# Fitting a helical minibinder to an archaeal ATPase

The target was an archaeal ATPase, possibly a single domain of the protein. Its site was a helical surface where charged side chains lay among hydrophobic ones.

Target sequence: MSLHEFDALIDRMQLAFEYAANLGQYSEAAKILYQMNDHLPDDLQLSLEELENESSVRPFISEYQYKIRSAIVEYRQRLMNF

Starting binder, 81 residues: NSKIDKLSKKQKKELKKVLSIVFDAIESVQNSIDTVFSIIRGLAALGAELYKPIIEELFKIVEKLLDIKDKLWEIIEELTA

In silico complex, binder last:
Amino acid sequence: MSLHEFDALIDRMQLAFEYAANLGQYSEAAKILYQMNDHLPDDLQLSLEELENESSVRPFISEYQYKIRSAIVEYRQRLMNF
Amino acid sequence: NSKIDKLSKKQKKELKKVLSIVFDAIESVQNSIDTVFSIIRGLAALGAELYKPIIEELFKIVEKLLDIKDKLWEIIEELTA
């Protein structure tokens, strides 16, 4: 996957995430975090917990959104460096 | 086989300068996107329902900025094809 292809994909997923999270659609925001994680290479993928109930969704977003962002930044650096 | 392989050493140096400028423009657009997201997050924290029409307009601005970023990437790909 080229850097441009990856950036375009991630940009659209980030837009969808921000829309969902800031308008109270927390289950959708969490789903998007799973989708972002699935696009990472195996060694950068996080081991995401299964969401068992509605009360776990907001803590999940709070814990993982920045961890997933950090993994995306690292993968982007790999694509820049070949 | 690329256009770059046909360039002189001087032309390759100038191409690198142009590419650097386009990458700087992409970074500038990304900074604008991040700023608009920060505004959206601030308004949502104050009251997502109260500010929903403004938040929706800001998302439209992000979409336009993303289109610009994509076009800048297309320029890079054309220059390096």
């Amino acid at each position: 996957m080229s850097l441009h292809e990856f950036d375009a994909l991630i940009d659209r997923m980030q837009l969808a995430f921000e829309y969902a999270a800031n308008l109270g659609q927390y289950s959708e925001a969490a789903k998007i975090l799973y989708q972002m994680n699935d696009h990472l290479p195996d060694d950068l993928q996080l081991s995401l917990e299964e969401l068992e109930n509605e009360s776990s969704v907001r803590p999940f977003i709070s814990e993982y959104q920045y961890k997933i962002r950090s993994a995306i930044v690292e993968y982007r650096q790999r694509l820049m460096n070949f | 086989n690329s256009k770059i392989d046909k360039l002189s050493k001087k032309q390759k140096k100038e191409l690198k300068k142009v590419l650097s400028i386009v990458f700087d423009a992409i970074e500038s657009v990304q900074n604008s996107i991040d700023t608009v997201f920060s505004i959206i997050r601030g308004l949502a924290a104050l009251g997502a329902e109260l500010y929903k029409p403004i938040i929706e307009e800001l998302f439209k601005i992000v979409e336009k900025l993303l289109d610009i970023k994509d076009k800048l990437w297309e320029i890079i790909e054309e220059l390096t094809a």

The binder initially rested its second and third helices against a stretch including the target's His4, Asp11, Leu15, Glu18, Tyr19 and Asn22. Each mutant was made from, and compared with, the best design so far, called the incumbent. All structures and outcomes here were computed, and none was checked by experiment. Mutated residues always belong to the binder, and their contact partners to the target.

## 1. Lys52Arg and Glu56Lys

In helix 3, Lys52 grazed Leu23, while Glu56 packed against and hydrogen-bonded to Tyr19. The mutant was predicted to destabilize the complex. Arg52 reached Asn22 with a hydrogen bond, but Lys56 found no stable partner, perhaps a poor exchange.

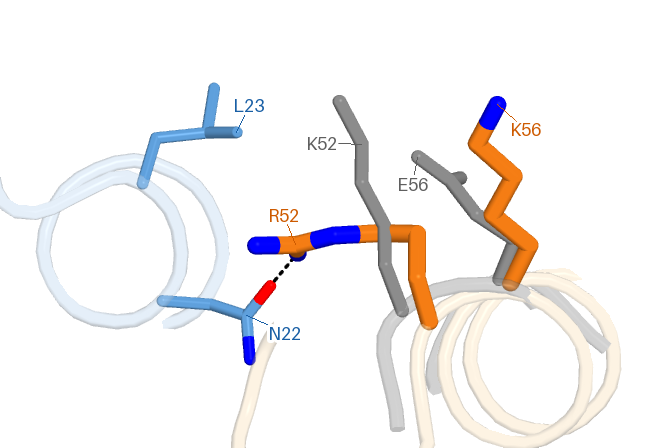
Glu56Lys and Lys52Arg near target Asn22 and Leu23, with the old binder overlaid on the new pose; old side chains are gray, new ones orange and target residues blue. These views use one predicted model apiece and draw its polar contacts as dashes; the text goes by what most predictions agree on, which may be fewer bonds.

## 2. Glu56Lys and Leu66Ile

Glu56 contacted Tyr19, and Leu66, farther along helix 3, lay against Asp11 and Leu15. Together the mutations were predicted to be damaging. Lys56 was unpartnered and Ile66 kept only Asp11. The binder shifted, gaining bonds to Asp7 but losing helix 2's packing on Asn22, a possible cause.

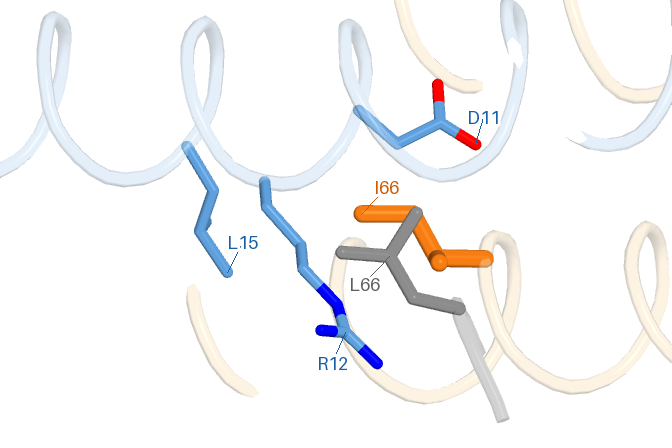
Leu66Ile with target Asp11, Arg12 and Leu15.

## 3. Arg41Gln and Glu63Tyr

Arg41 in helix 2 formed a salt bridge with Glu18, and Glu63 in helix 3 touched Leu15. Destabilization was predicted. Tyr63 retained Leu15 and Gln41 hydrogen-bonded to Glu18. Either the lost charge pairing or the bulky ring could have been responsible.

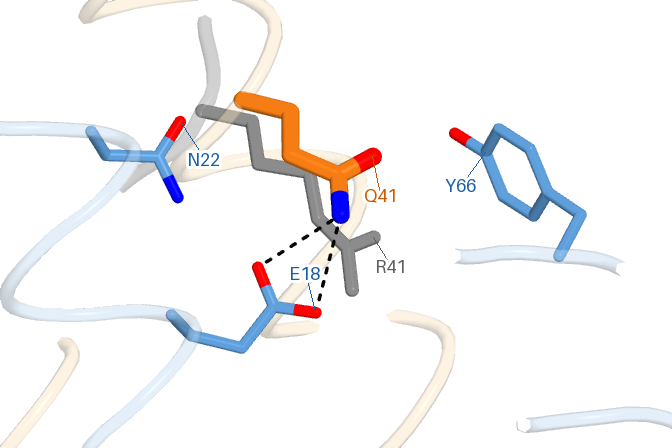
Arg41Gln with target Glu18, Asn22 and Tyr66.

## 4. Ala44His and Glu56Leu

Ala44 in helix 2 sat against Asn22, and Glu56 bonded to Tyr19. This pair was predicted to be severely damaging. His44 bonded to the Asn22 backbone, while Leu56 made no lasting contact. The binder moved and, despite new salt bridges, lost some packing on Leu15 and Asn22, suggesting that histidine fitted alanine's space poorly.

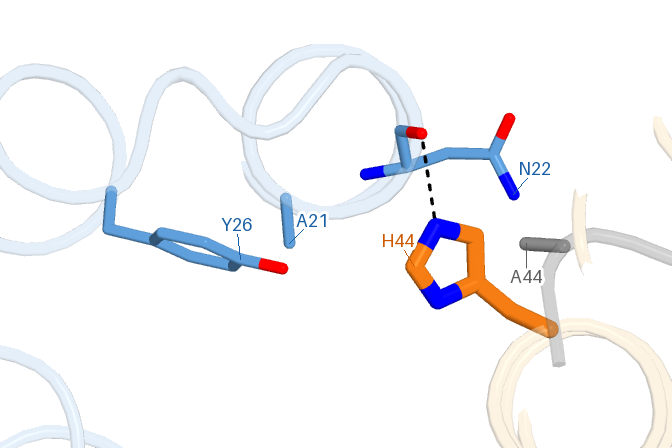
Ala44His with target Ala21, Asn22 and Tyr26.

## 5. Arg41Asp and Lys52Glu

Arg41 paired with Glu18, and Lys52 skimmed Leu23. Reversing both charges was predicted to destabilize the complex greatly. Asp41 hydrogen-bonded to Tyr66 but lay near the equally negative Glu18, and Glu52 had no steady partner. Repulsion plausibly drove the accompanying shift in pose.

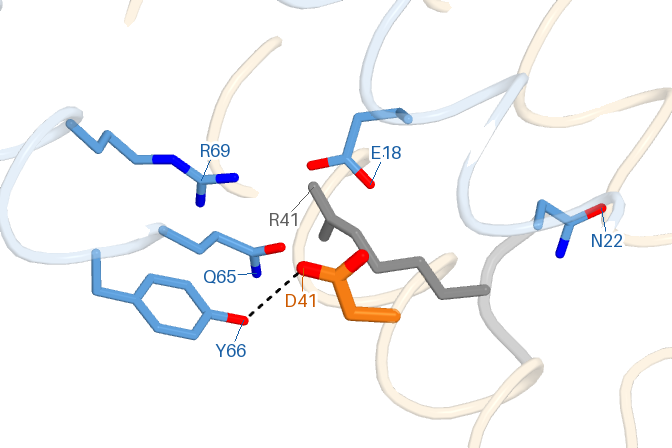
Arg41Asp with target Glu18, Asn22, Gln65, Tyr66 and Arg69.

## 6. Ile55Ala and Val62Thr

In helix 3, Ile55 brushed Leu23 and Val62 packed against Leu15. The predicted damage was large. Ala55 only grazed Asn22, Thr62 still met Leu15, and binder Glu56 lost Tyr19. Shrinking one hydrophobic side chain and making another polar probably weakened the packing.

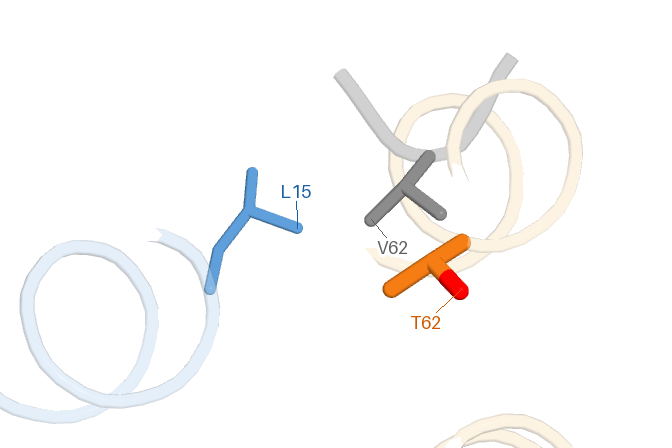
Val62Thr with target Leu15.

## 7. Arg41Glu and Ala44Leu

Arg41 and Ala44, about a turn apart, contacted Glu18 and Asn22, respectively. The mutant was predicted to be strongly destabilizing. It could not be placed reliably on the target, so repulsion from Glu18 and crowding at Asn22 remained conjectures.

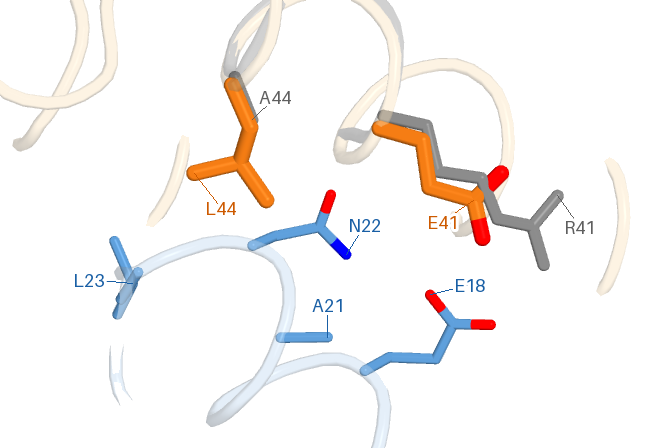
Arg41Glu and Ala44Leu overlaid on the earlier pose, with target Glu18, Ala21, Asn22 and Leu23.

## 8. Asn31Asp and Phe37Tyr

In helix 2, Asn31 had no regular partner, whereas Phe37 lay against Leu15 and Glu18. The pair was predicted to stabilize the complex and became the incumbent. Tyr37 kept both contacts, added Gln14 and hydrogen-bonded to the Leu15 backbone. Asp31 remained unpartnered, so the new hydroxyl was the likelier contributor, although it was not tested alone.

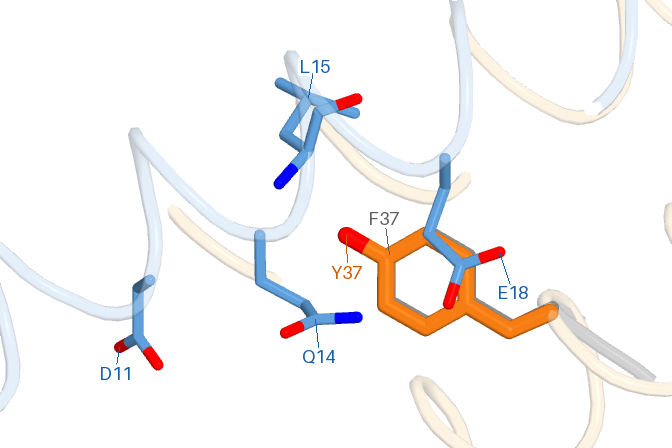
Phe37Tyr with target Asp11, Gln14, Leu15 and Glu18.

## 9. Leu66Ile and Trp73His

Leu66 touched Asp11, Arg12 and Leu15, while Trp73, late in helix 3, covered Leu3 and His4. These mutations were predicted to be advantageous, and both were carried forward. Ile66 retained only Asp11, but His73 preserved the old packing and hydrogen-bonded to Asp7, which also gained a salt bridge from binder Lys69. Better pairing with this acidic patch may explain the gain.

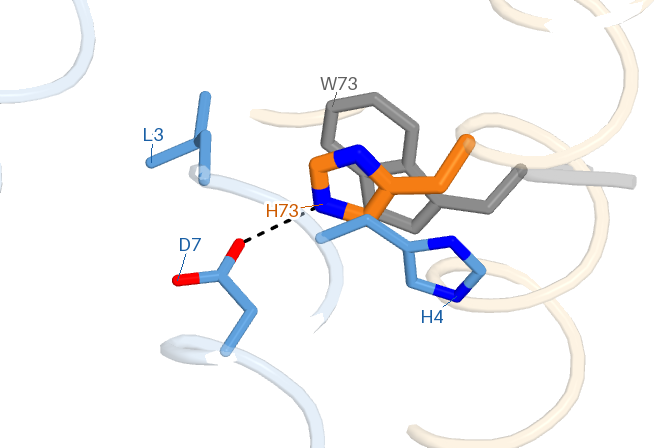
Trp73His with target Leu3, His4 and Asp7.

## 10. Phe59His and Glu74Arg

In helix 3, Phe59 spanned Leu15, Glu18 and Tyr19, whereas Glu74 scarcely reached His4. The mutant was predicted to destabilize the complex. Arg74 stayed peripheral. His59 bonded to the Tyr19 backbone but lost the other two partners, suggesting that hydrophobic coverage mattered more here.

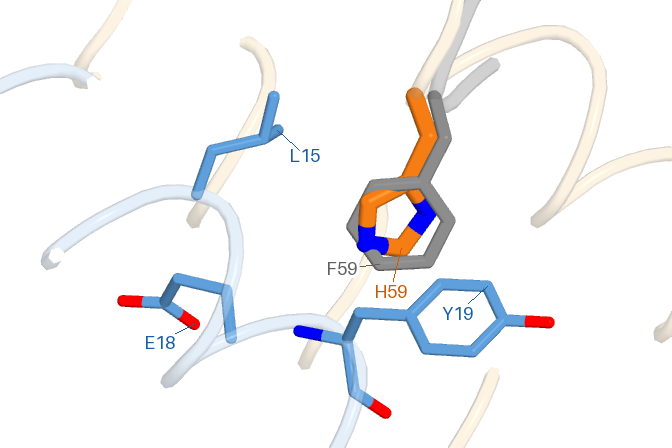
Phe59His with target Leu15, Glu18 and Tyr19.

## 11. Lys69Tyr and Asp70Asn

Lys69 in helix 3 bridged Asp7 and Asp11, and its neighbor Asp70 hydrogen-bonded to His4. Neutralizing both was predicted to be highly damaging. No dependable binding arrangement emerged; removing the positive charge between two aspartates was a plausible cause.

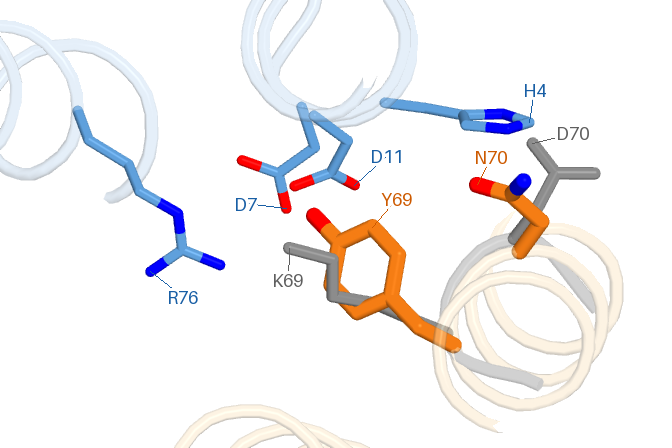
Lys69Tyr and Asp70Asn overlaid on the earlier pose, with target His4, Asp7, Asp11 and Arg76.

## 12. Ile26Glu and Glu56Ser

Ile26 in helix 2 lightly touched Asp7 and Arg76, and Glu56 still bonded to Tyr19. The prediction was a less stable complex. Ser56 lost its hold, Glu26 brought negative charge near Asp7, and binder Lys69 lost its bridge to that aspartate. The extra acid may have upset the local pairing.

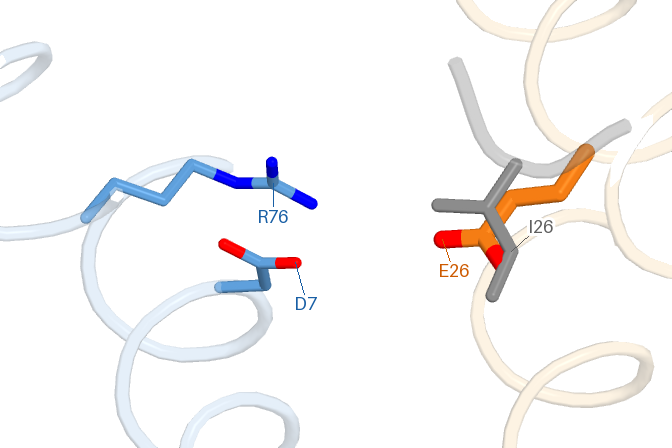
Ile26Glu with target Asp7 and Arg76.

## 13. Tyr37Met and His73Tyr

Tyr37 contacted Gln14, Leu15 and Glu18, while His73 contacted Leu3, His4 and Asp7. Replacing them was predicted to be damaging. The pose shifted, although Tyr73 reproduced histidine's contacts. Met37 lost Gln14 and the backbone hydrogen bond to Leu15, making it the likelier liability.

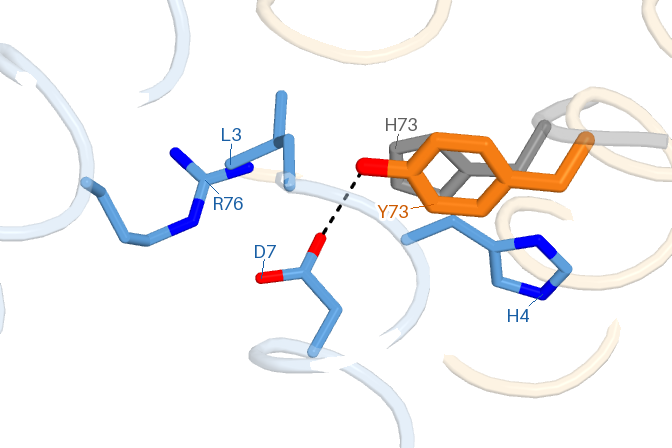
His73Tyr with target Leu3, His4, Asp7 and Arg76.

## 14. Arg41Gln and Ala44Thr

Arg41 paired with Glu18 but lay near the positive Arg69, and Ala44 touched Asn22. The mutations were predicted to be tolerated, without appreciable gain, so the incumbent stayed. In a shifted pose, Gln41 hydrogen-bonded to Glu18 and Tyr66, and Thr44 to Asn22. These bonds perhaps offset the lost salt bridge and binder Glu56's release of Tyr19.

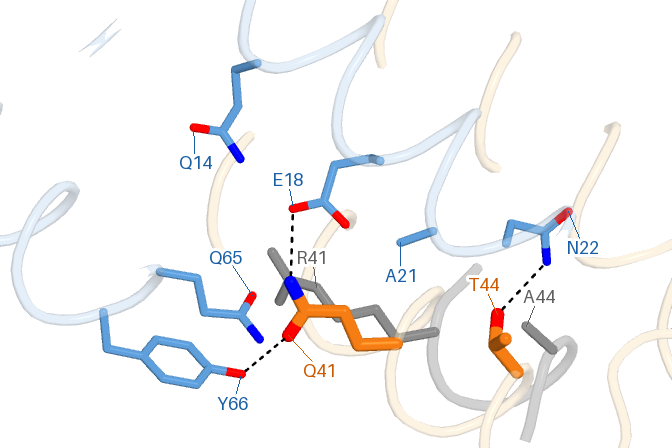
Arg41Gln and Ala44Thr with target Gln14, Glu18, Ala21, Asn22, Gln65 and Tyr66.

## 15. Ile33Arg and Glu56Lys

Ile33 in helix 2 had no steady contact, and Glu56 bonded to Tyr19. This mutant was predicted to stabilize the complex and replaced the incumbent. Arg33 formed a salt bridge with Asp11 and a hydrogen bond with Gln65, despite the nearby Arg69. Lys56 packed against Leu23, and binder Gln30 and Asp31 engaged Arg69. Since Glu56Lys had appeared in two unfavorable mutants, its value probably depended on context, or Arg33 outweighed its cost.

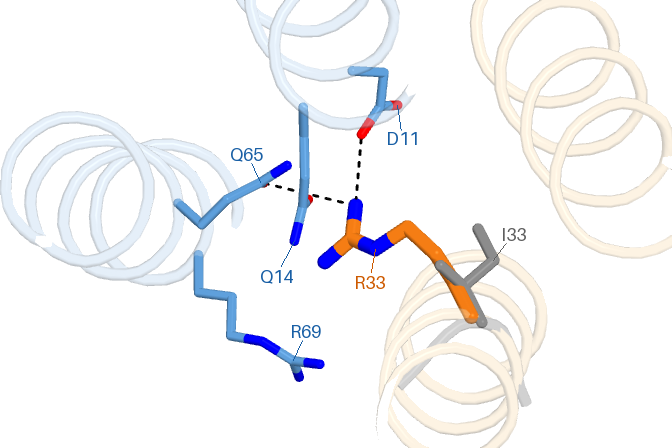
Ile33Arg with target Asp11, Gln14, Gln65 and Arg69, the old binder overlaid on the new pose.

## 16. Leu19Trp and Arg33Tyr

Leu19 in helix 2 packed against Met80 and Phe82, while Arg33 engaged Asp11 and Gln65. Damage was predicted. Tyr33 kept only a hydrogen bond to Asp11, Trp19 had no stable partner, and three other binder residues released Phe82. Both the lost salt bridge and the disrupted packing could have contributed.

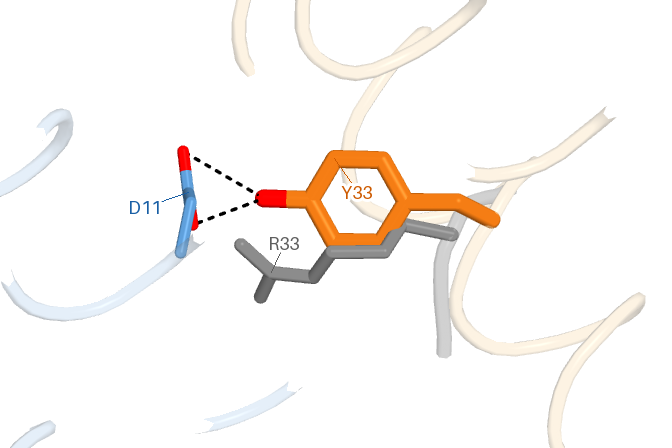
Arg33Tyr with target Asp11, the old binder overlaid on the new pose.

## 17. Tyr37Phe and Phe59Leu

Tyr37 touched Gln14 and Glu18 and bonded to the Leu15 backbone; Phe59 covered Leu15, Glu18, Tyr19 and Leu23. The pair was predicted to destabilize the complex severely. Phe37 lacked the hydrogen bond, Leu59 fell short of Leu23, and distant contacts with Phe82 disappeared. The hydroxyl and the broad ring may have helped seat the whole binder.

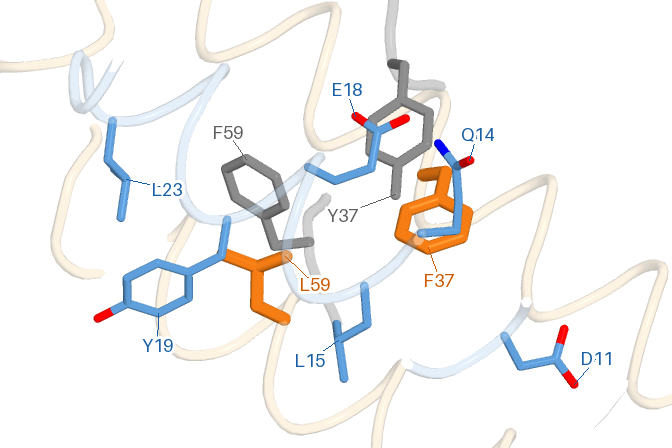
Phe59Leu and Tyr37Phe with target Asp11, Gln14, Leu15, Glu18, Tyr19 and Leu23.

## 18. Arg41Tyr and Asp70His

Arg41 bridged to Glu18 near the positive Arg58, and Asp70 grazed His4 and Ala8. The mutations were predicted to be damaging. Yet Tyr41 hydrogen-bonded to Glu18, and His70 to His4 and Asp11, both with added packing. Losing the salt bridge, along with bonds elsewhere to Gln65 and Arg69, may have outweighed these additions.

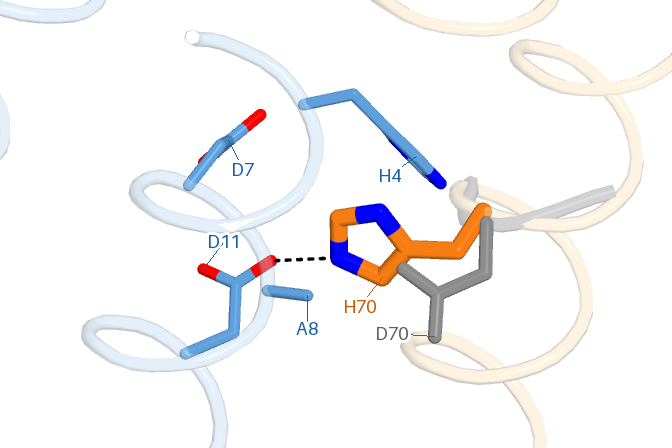
Asp70His with target His4, Asp7, Ala8 and Asp11.

## The resulting design

Mutant 15 was the best overall, carrying Asn31Asp, Ile33Arg, Phe37Tyr, Glu56Lys, Leu66Ile and Trp73His. It was predicted to form a far more stable complex than the starting binder, with a confidently modelled interface.

Final sequence: NSKIDKLSKKQKKELKKVLSIVFDAIESVQDSRDTVYSIIRGLAALGAELYKPIIKELFKIVEKLIDIKDKLHEIIEELTA

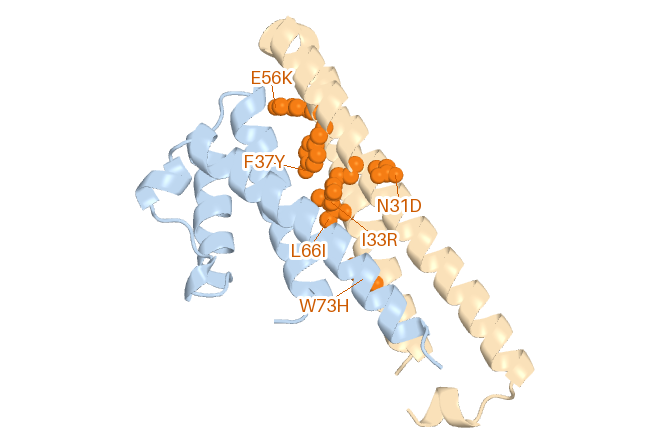
The final complex, with the target pale blue, the binder pale orange and side chains differing from the start as orange spheres.

## What this target wants

Because mutations came in pairs, preferences at single positions remained inferences. The predictions favored hydrophobic Phe59 and Val62 over the target's Leu15, with Tyr37 adding a backbone hydrogen bond. A second patch placed binder Leu19 and Phe23 against target Met80 and its neighbors.

They also favored complementary charges: binder Arg33, Arg41 and Lys69 facing target Asp11, Glu18 and Asp7, with His73 hydrogen-bonding to Asp7. Glutamine at 41 was tolerated in one pairing. In the final model, binder Asp24, Asp31 and Asp34 met the target's Arg76 and Arg69.

The predictions argued against acids at binder positions 26 and 41, bulk at 19 and 44, an uncharged residue at 69, and smaller or more polar side chains at 55, 59 and 62. New hydrogen bonds were generally not favored when they came at the expense of existing packing or charge pairs.